Student: What is the target, and where does the binder sit?

Tutor: It is a transcriptional regulator from Burkholderiaceae, possibly just one domain. A nanobody sits against a helical surface and an adjoining loop. All structures and outcomes here are computed, so real binding may differ.

Student: The target sequence is: MVKFPVSQLDRTFSALVDPTRRAILARLEREPGLSVTEIARPLPIKLPAVMKHLDVLSDAGLISRIKSGRTVSVELVAAPMEEAMAWLSRYQRFWSASLDRLANFVEGEDE

The starting nanobody is: EVQLVESGGGLVQAGGSLRLSCVASGITVRDAIIAWYRQPPGNERDWVATILGENTRYADSVKGRFTVSRDNAKNTLYLQMNSLEPEDTATYYCWDLERGIWGQGTLVTVSS

Predicted complex (target, then binder):
Amino acid sequence: MVKFPVSQLDRTFSALVDPTRRAILARLEREPGLSVTEIARPLPIKLPAVMKHLDVLSDAGLISRIKSGRTVSVELVAAPMEEAMAWLSRYQRFWSASLDRLANFVEGEDE
Amino acid sequence: EVQLVESGGGLVQAGGSLRLSCVASGITVRDAIIAWYRQPPGNERDWVATILGENTRYADSVKGRFTVSRDNAKNTLYLQMNSLEPEDTATYYCWDLERGIWGQGTLVTVSS
Repeated sequence: MVKFPVSQLDRTFSALVDPTRRAILARLEREPGLSVTEIARPLPIKLPAVMKHLDVLSDAGLISRIKSGRTVSVELVAAPMEEAMAWLSRYQRFWSASLDRLANFVEGEDE
Repeated sequence: EVQLVESGGGLVQAGGSLRLSCVASGITVRDAIIAWYRQPPGNERDWVATILGENTRYADSVKGRFTVSRDNAKNTLYLQMNSLEPEDTATYYCWDLERGIWGQGTLVTVSS
């Protein structure tokens, strides 16, 4: 029996299950390069718990941390989301009428 | 379609109390991470408080005076503001952290 490399896909979906981690990712998409302190400020958890969330995201390849002097900034890394989206797309035939409308709209603009 | 609508603002004397509402549609507040922010005149928006499930957290400047609560049946968040000070004067917004959606705000003016 061939084992698929499900550990990366498992890490991606496991990271995305948590609403706090999804909120972190969504904020990084809108506000690139936030510091850890800025990320933690509005979250209803303490800084050590935020750091654990960031570790889970980093282990899944969904963020990177960049040091610039004293500041550690956090950036979104979208590549694992592309793999998760590819997996979900296997099932698009169950809702293909809606996806076909969206795809036709986007392709029409490209022409 | 997701909307957040704040209400309950007004003019209040220092030392007074006020309760703000944030009514959500298109999402379930029980499952959302929603924060209260405020924008004092001429200044940037500043974080006030956040609720997720049973967890709440407050900025130091409002801790002990403000309380966030939730009414799931009305899909509404509340901000109870007590012992109001002139420094609490601001437009108050609710914000869905995951969806990045802001309400239009409600003005609170605290007179001395």

Tutor: Numbering is sequential along each chain, with no antibody scheme. The site includes the target's helical stretches Pro19 to Arg30 and Ile39 to Arg41, then its loop from Pro42 to Lys46. Each trial alters the nanobody and is compared with the incumbent, the best design so far.

Student: The first trial puts serine in place of Thr50, in CDR2. The threonine hydrogen-bonds to the target's Pro42 backbone and rests against Pro44.

Tutor: This is predicted to stabilize the complex, and Ser50 is carried forward. It keeps both contacts. The binder's Leu97 gains the target's Ala23, Arg27 and Leu43, while its Glu98 loses a salt bridge to Arg22. Shedding a methyl group may let the surfaces settle closer.

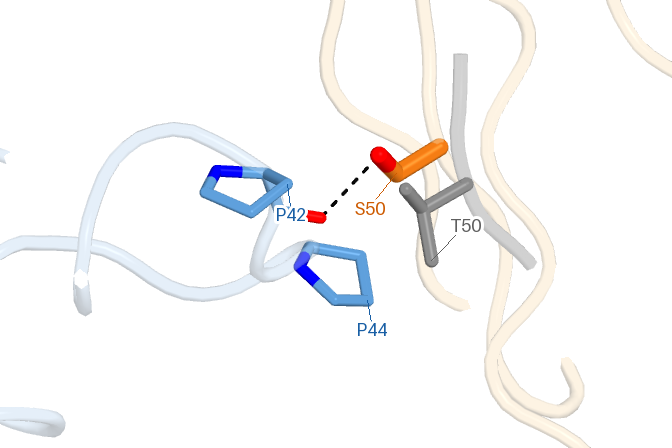
Serine in place of Thr50 beside Pro42 and Pro44, with the old side chain gray, the new one orange and target residues blue. Here and below, any dashes link polar atoms that lie close in one sampled model; the text goes by what most predictions agree on, which may be fewer bonds.

Student: In CDR3, what about tyrosine in place of Leu97 and aspartate in place of Gly100? Besides that new packing, the leucine contacts the target's Pro42 and makes a backbone hydrogen bond to Arg30, which the glycine only grazes.

Tutor: The variant is predicted to bind more tightly and becomes the incumbent. Tyr97 keeps leucine's contacts and adds a hydrogen bond to the target's Ile39 backbone, while Asp100 forms a salt bridge with Arg30. Either or both could be responsible.

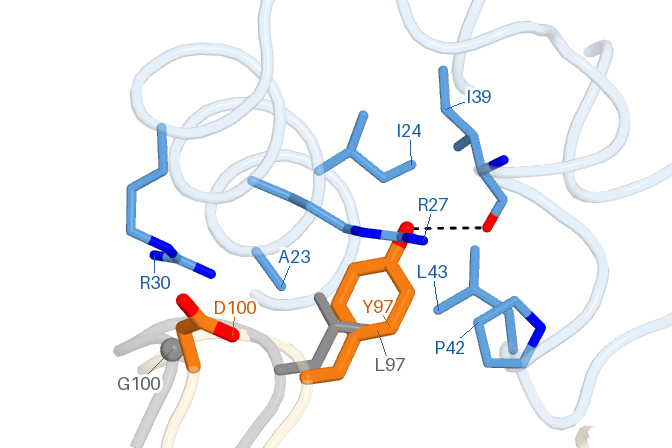
Tyrosine in place of Leu97 and aspartate in place of Gly100, with the target's Ala23, Arg27, Arg30, Ile39, Pro42 and Leu43.

Student: And serine in place of Tyr58, a CDR2 residue with no lasting target contact?

Tutor: Predicted binding is essentially unchanged, so the incumbent stays. Serine makes no steady contact either, suggesting that the interface does not need this ring.

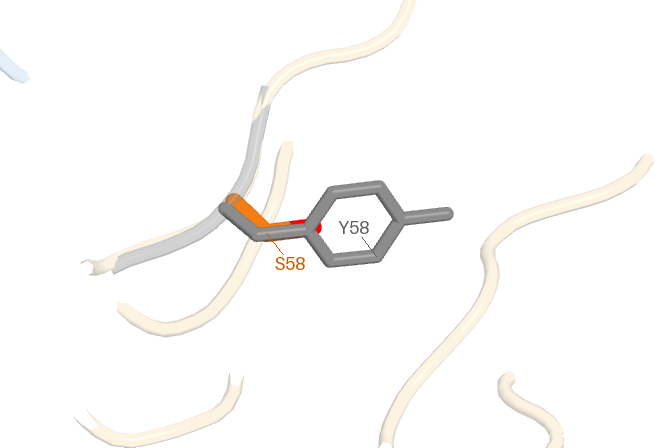
Serine in place of Tyr58, with no target residue near enough to draw.

Student: Gly53, in CDR2, also stands clear of the target. What does arginine in its place do?

Tutor: It leaves predicted stability about the same and is not kept. The arginine finds no regular partner, so its charge probably goes unused.

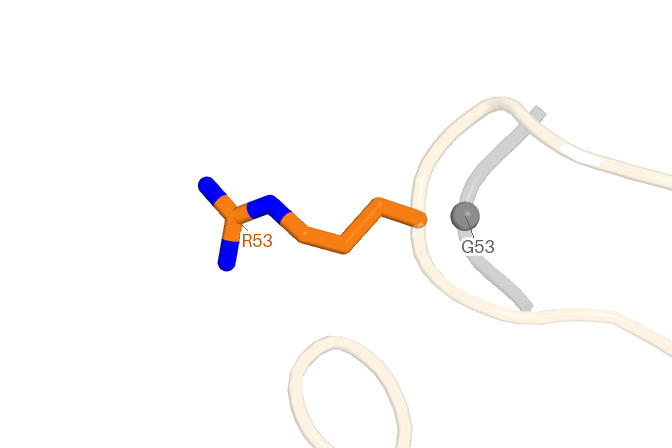
Arginine in place of Gly53, with no target residue in drawing range.

Student: Next come asparagine in place of Leu52 and glutamate in place of Tyr97. The CDR2 leucine lies against the target's Pro44, and the tyrosine spans Ala23, Arg27, Pro42 and Leu43.

Tutor: Together they are predicted to destabilize the complex severely, and no reliable binding arrangement emerges. Both put strongly polar groups against largely nonpolar surfaces, a plausible cause, though their effects cannot be separated.

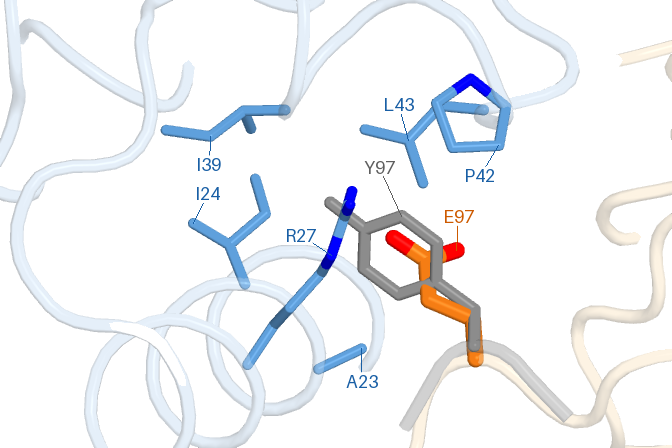
Glutamate in place of Tyr97, overlaid on the earlier design's pose, near the target's Ala23, Ile24, Arg27, Ile39, Pro42 and Leu43.

Student: What about tyrosine in place of Trp95, which packs from CDR3 against the target's Arg27 and Pro42?

Tutor: That variant is predicted to bind far more weakly. Tyr95 merely brushes Arg30, and the interface shifts: the binder's Tyr37 loses Pro42 and its Leu52 loses Pro44, despite new contacts from Ile33 and Arg57. Tryptophan's broader ring probably helps seat the whole nanobody.

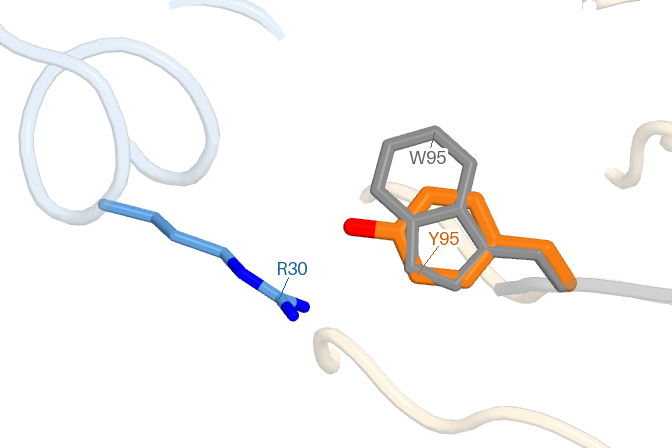
Tyrosine in place of Trp95 near the target's Arg30, with the old binder overlaid on the new pose.

Student: Suppose we put tryptophan in place of Arg99, a CDR3 residue that hardly reaches the target's Arg30.

Tutor: It is predicted to destabilize the complex greatly. Tryptophan also just skims Arg30, and the binder's Tyr37 loses Pro42. These small changes do not explain so large an effect.

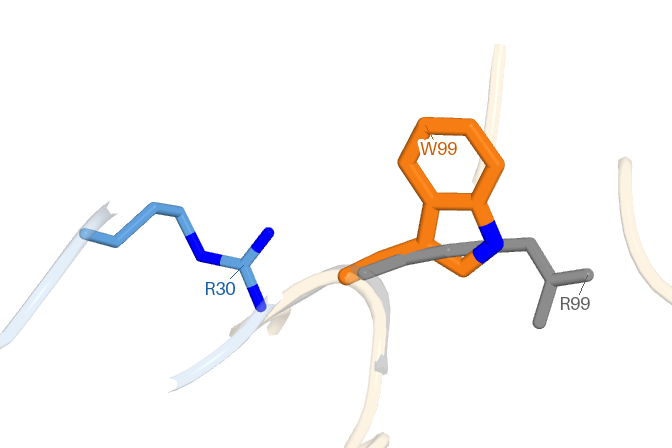
Tryptophan in place of Arg99, beside the target's Arg30.

Student: How about histidine in place of Ser50, which bonds to the target's Pro42 backbone and touches Pro44?

Tutor: Much weaker binding is predicted, with no dependable pose. The ring is probably too bulky for a spot where even threonine fares less well than serine.

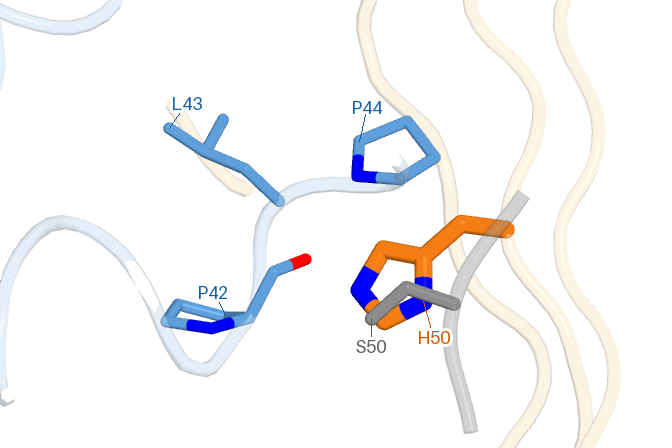
Histidine in place of Ser50, with the target's Pro42, Leu43 and Pro44.

Student: And leucine in place of Glu98? This CDR3 glutamate touches the target's Ala23 and makes a backbone hydrogen bond to Arg30.

Tutor: The substitution is predicted to destabilize the complex sharply. Leucine keeps both contacts, so they offer no explanation. Losing a negative charge near an arginine-rich helix is one possibility.

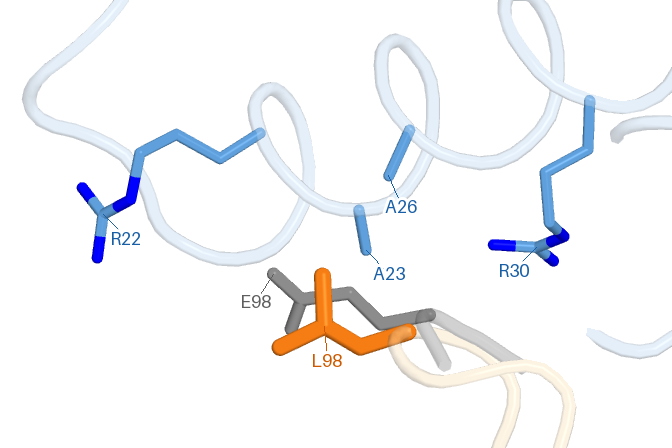
Leucine in place of Glu98, among the target's Arg22, Ala23, Ala26 and Arg30.

Student: Now asparagine in place of Arg57. From CDR2, the arginine hydrogen-bonds to the backbone of the target's Ala40, Arg41 and Leu43, and lies along Pro44 and Ile45.

Tutor: This design is predicted to bind more weakly. Asparagine retains only the Pro44 contact, probably because it is too short to reach the backbone oxygens that arginine serves.

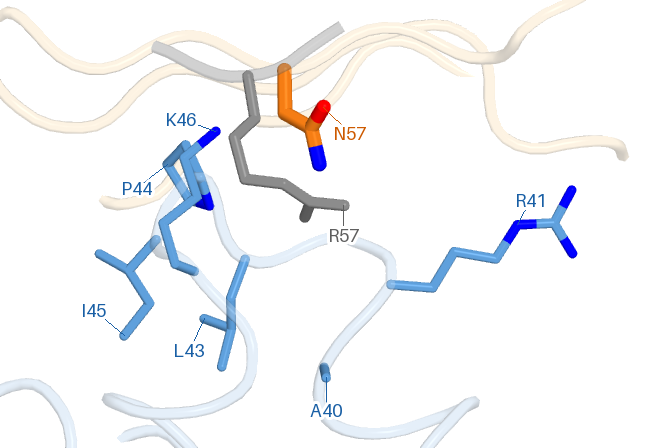
Asparagine in place of Arg57, with the target's Ala40, Arg41 and Leu43 through Lys46.

Student: What happens with phenylalanine in place of Leu52, which rests on the target's Pro44?

Tutor: Tighter binding is predicted, so Phe52 joins the incumbent. It keeps Pro44 and also reaches the target's Pro19. Aromatic faces pack well against proline rings, and this one appears to bridge helix and loop.

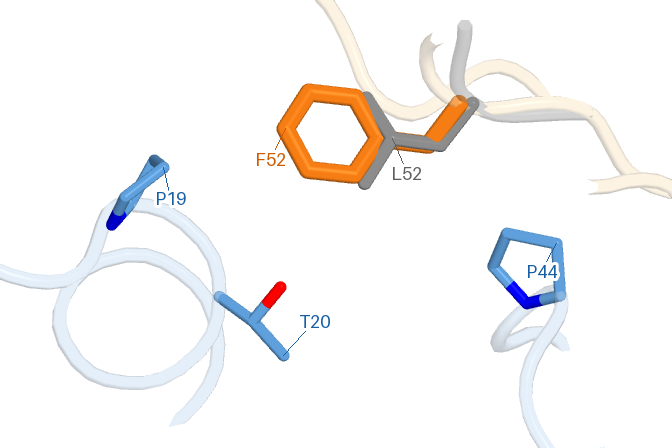
Phenylalanine in place of Leu52, near the target's Pro19, Thr20 and Pro44.

Student: Consider valine in place of Ser50 with aspartate in place of Arg99. The serine meets the target's Pro42 and Pro44, while the arginine only skirts Arg30.

Tutor: The pair is predicted to destabilize the complex heavily, leaving no trustworthy pose. Valine lacks serine's hydroxyl, but the charge reversal at 99 could matter too.

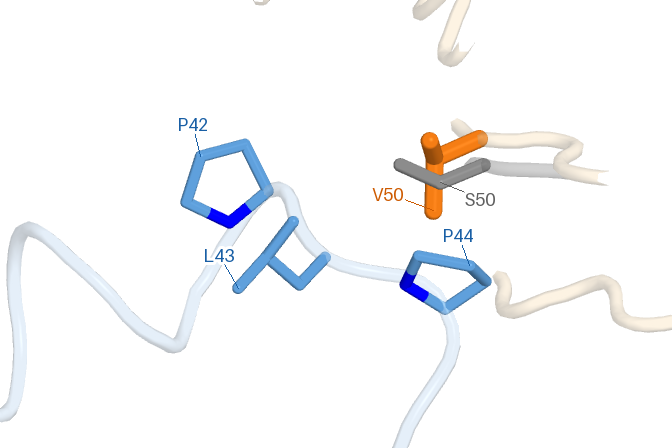
Valine in place of Ser50, beside the target's Pro42, Leu43 and Pro44.

Student: In CDR1, Ile33 now contacts the target's Leu43. What about leucine in its place?

Tutor: The prediction is weaker binding. Leucine touches Pro44 instead, although the binder's Asp46 gains a salt bridge to Arg41 and its Phe52 reaches Thr20. Isoleucine's branching may simply fit better, and the added contacts do not appear to compensate.

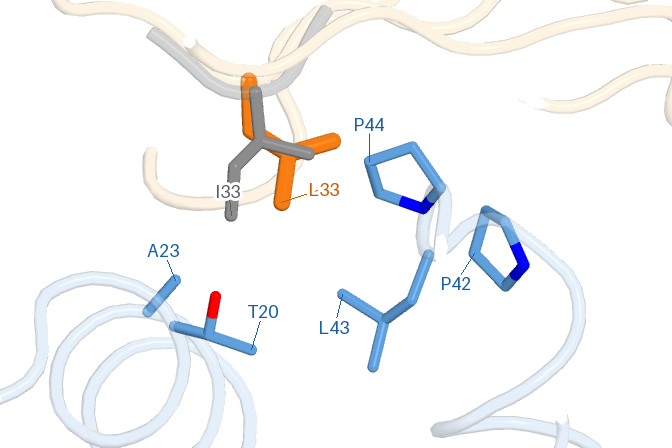
Leucine in place of Ile33, with the target's Thr20, Ala23, Pro42, Leu43 and Pro44.

Student: And serine in place of Tyr97, which packs between the target's helix and loop and hydrogen-bonds to Ile39 and Arg30?

Tutor: That is predicted to bind much more weakly. Serine scarcely touches Ala23 and Ala26, the binder's Glu98 loses its bond to Arg30, and its Ile33 trades Leu43 for Pro19, Thr20 and Pro44. A small side chain probably leaves empty the space that leucine or tyrosine fills.

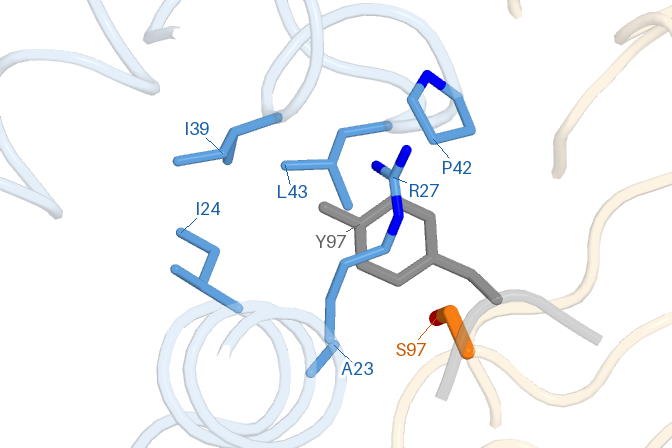
Serine in place of Tyr97, among the target's Ala23, Ile24, Arg27, Ile39, Pro42 and Leu43.

Student: Take methionine in place of Ile51 and isoleucine in place of Phe52. Ile51, in CDR2, only grazes the target's Pro44, while Phe52 covers Pro19 and Pro44.

Tutor: A large loss of stability is predicted. Met51 stays marginal and Ile52 loses Pro19, while the binder's Ile33 gains Pro44. Removing the ring may contribute, but methionine could also disturb the nanobody's own packing.

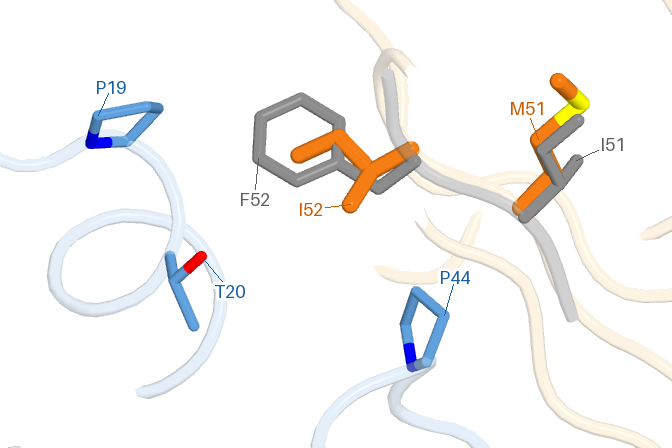
Isoleucine in place of Phe52 and methionine in place of Ile51, near the target's Pro19, Thr20 and Pro44.

Student: What about valine in place of Ser50 with tryptophan in place of Thr56? The serine bonds to the target's Pro42 and touches Pro44, which the CDR2 threonine barely reaches.

Tutor: This combination is predicted to bind far more weakly. Valine packs against Pro42, Leu43 and Pro44 but loses the hydrogen bond, and Trp56 remains peripheral. The missing hydroxyl is a reasonable suspect, though valine never appears without another substitution.

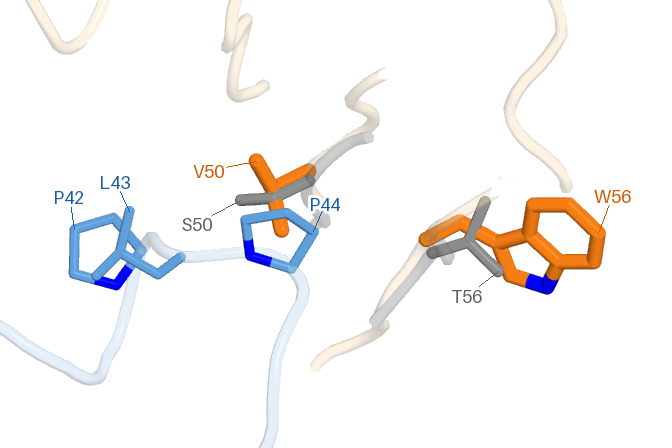
Valine in place of Ser50 and tryptophan in place of Thr56, with the target's Pro42, Leu43 and Pro44.

Student: How does aspartate fare in place of Glu98, the residue meeting the target's Ala23 and Arg30?

Tutor: It is predicted to destabilize the complex, though less than leucine does. The contacts are unchanged, so any reason is tentative: charge may help here, and glutamate's length may position it better.

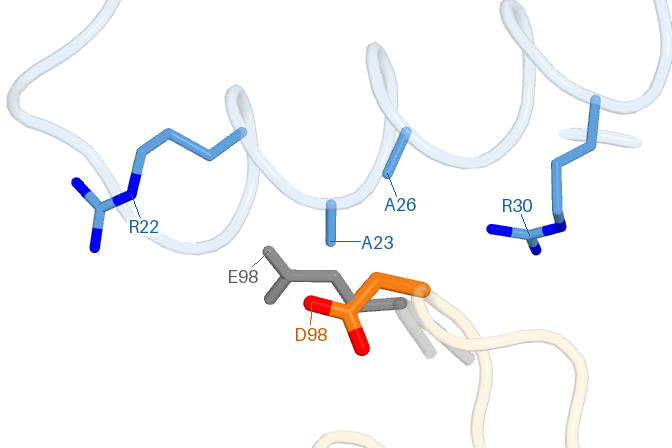
Aspartate in place of Glu98, beside the target's Arg22, Ala23, Ala26 and Arg30.

Student: And tyrosine in place of Asp100, the salt-bridge partner of the target's Arg30?

Tutor: Binding is predicted to weaken. Tyrosine lies against Arg30 and Glu31, but the salt bridge disappears, as do the backbone hydrogen bonds from the binder's Tyr97 and Glu98 to Arg30. Aspartate may hold that arginine in position for its neighbors.

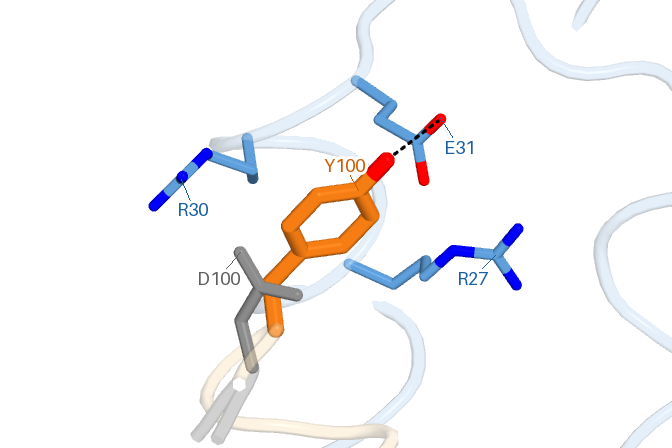
Tyrosine in place of Asp100, with the target's Arg27, Arg30 and Glu31.

Student: What of tryptophan in place of Phe52 and alanine in place of Glu98? The phenylalanine contacts the target's Pro19 and Pro44, and the glutamate Ala23 and Arg30.

Tutor: They are predicted to destabilize the complex substantially. Trp52 adds Thr20, but the binder's Ala98 and Tyr97 lose their bonds to Arg30, and its Arg57 loses Ile45. Given the other results at 98, removing glutamate may be enough, so tryptophan's own effect is unknown.

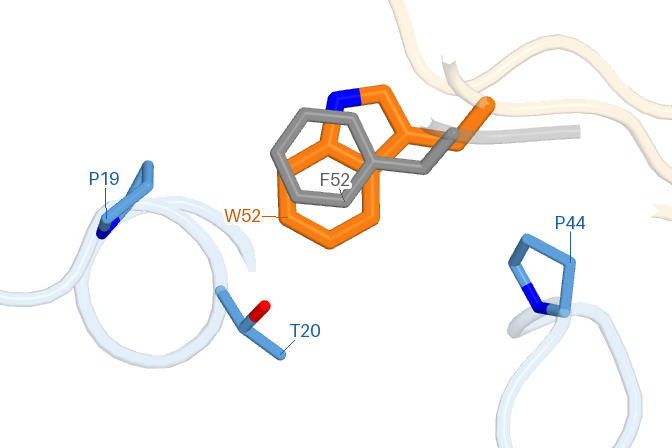
Tryptophan in place of Phe52, near the target's Pro19, Thr20 and Pro44.

Student: Which design comes out best overall?

Tutor: The incumbent carrying Ser50, Phe52, Tyr97 and Asp100. It is predicted to bind far more tightly than the starting nanobody, with a confidently modelled interface. Its sequence is: EVQLVESGGGLVQAGGSLRLSCVASGITVRDAIIAWYRQPPGNERDWVASIFGENTRYADSVKGRFTVSRDNAKNTLYLQMNSLEPEDTATYYCWDYERDIWGQGTLVTVSS

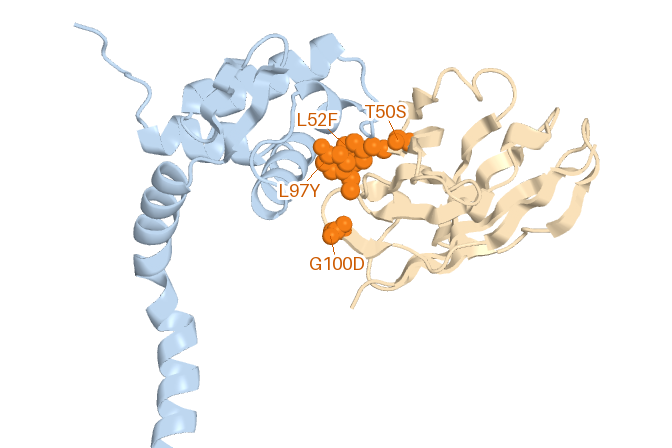
The whole final complex, with the target pale blue, the binder pale orange and side chains that differ from the start as orange spheres.

Student: So what does this target want from a binder?

Tutor: The predictions favor aromatic packing around its prolines, supported by hydrogen bonds to its backbone. On the binder, that means tryptophan at 95 against Arg27 and Pro42, tyrosine at 97 between helix and loop, and phenylalanine at 52 across Pro19 and Pro44. Ile33 meets the target's Leu43, while framework Tyr37 and Trp47, neither varied here, flank Pro42.

For polar contacts, they favor a small hydroxyl side chain at binder position 50, a long arginine at 57 reaching the target's backbone, and glutamate at 98 with aspartate at 100 along the arginine-rich helix. Positions 53 and 58 seem to offer little.

They argue against bulk at 50, shrinking 57, 95 or 97, swapping Ile33 for leucine, placing tryptophan at 99, and giving up the acidic side chains at 98 and 100, even when the replacement makes extra contacts.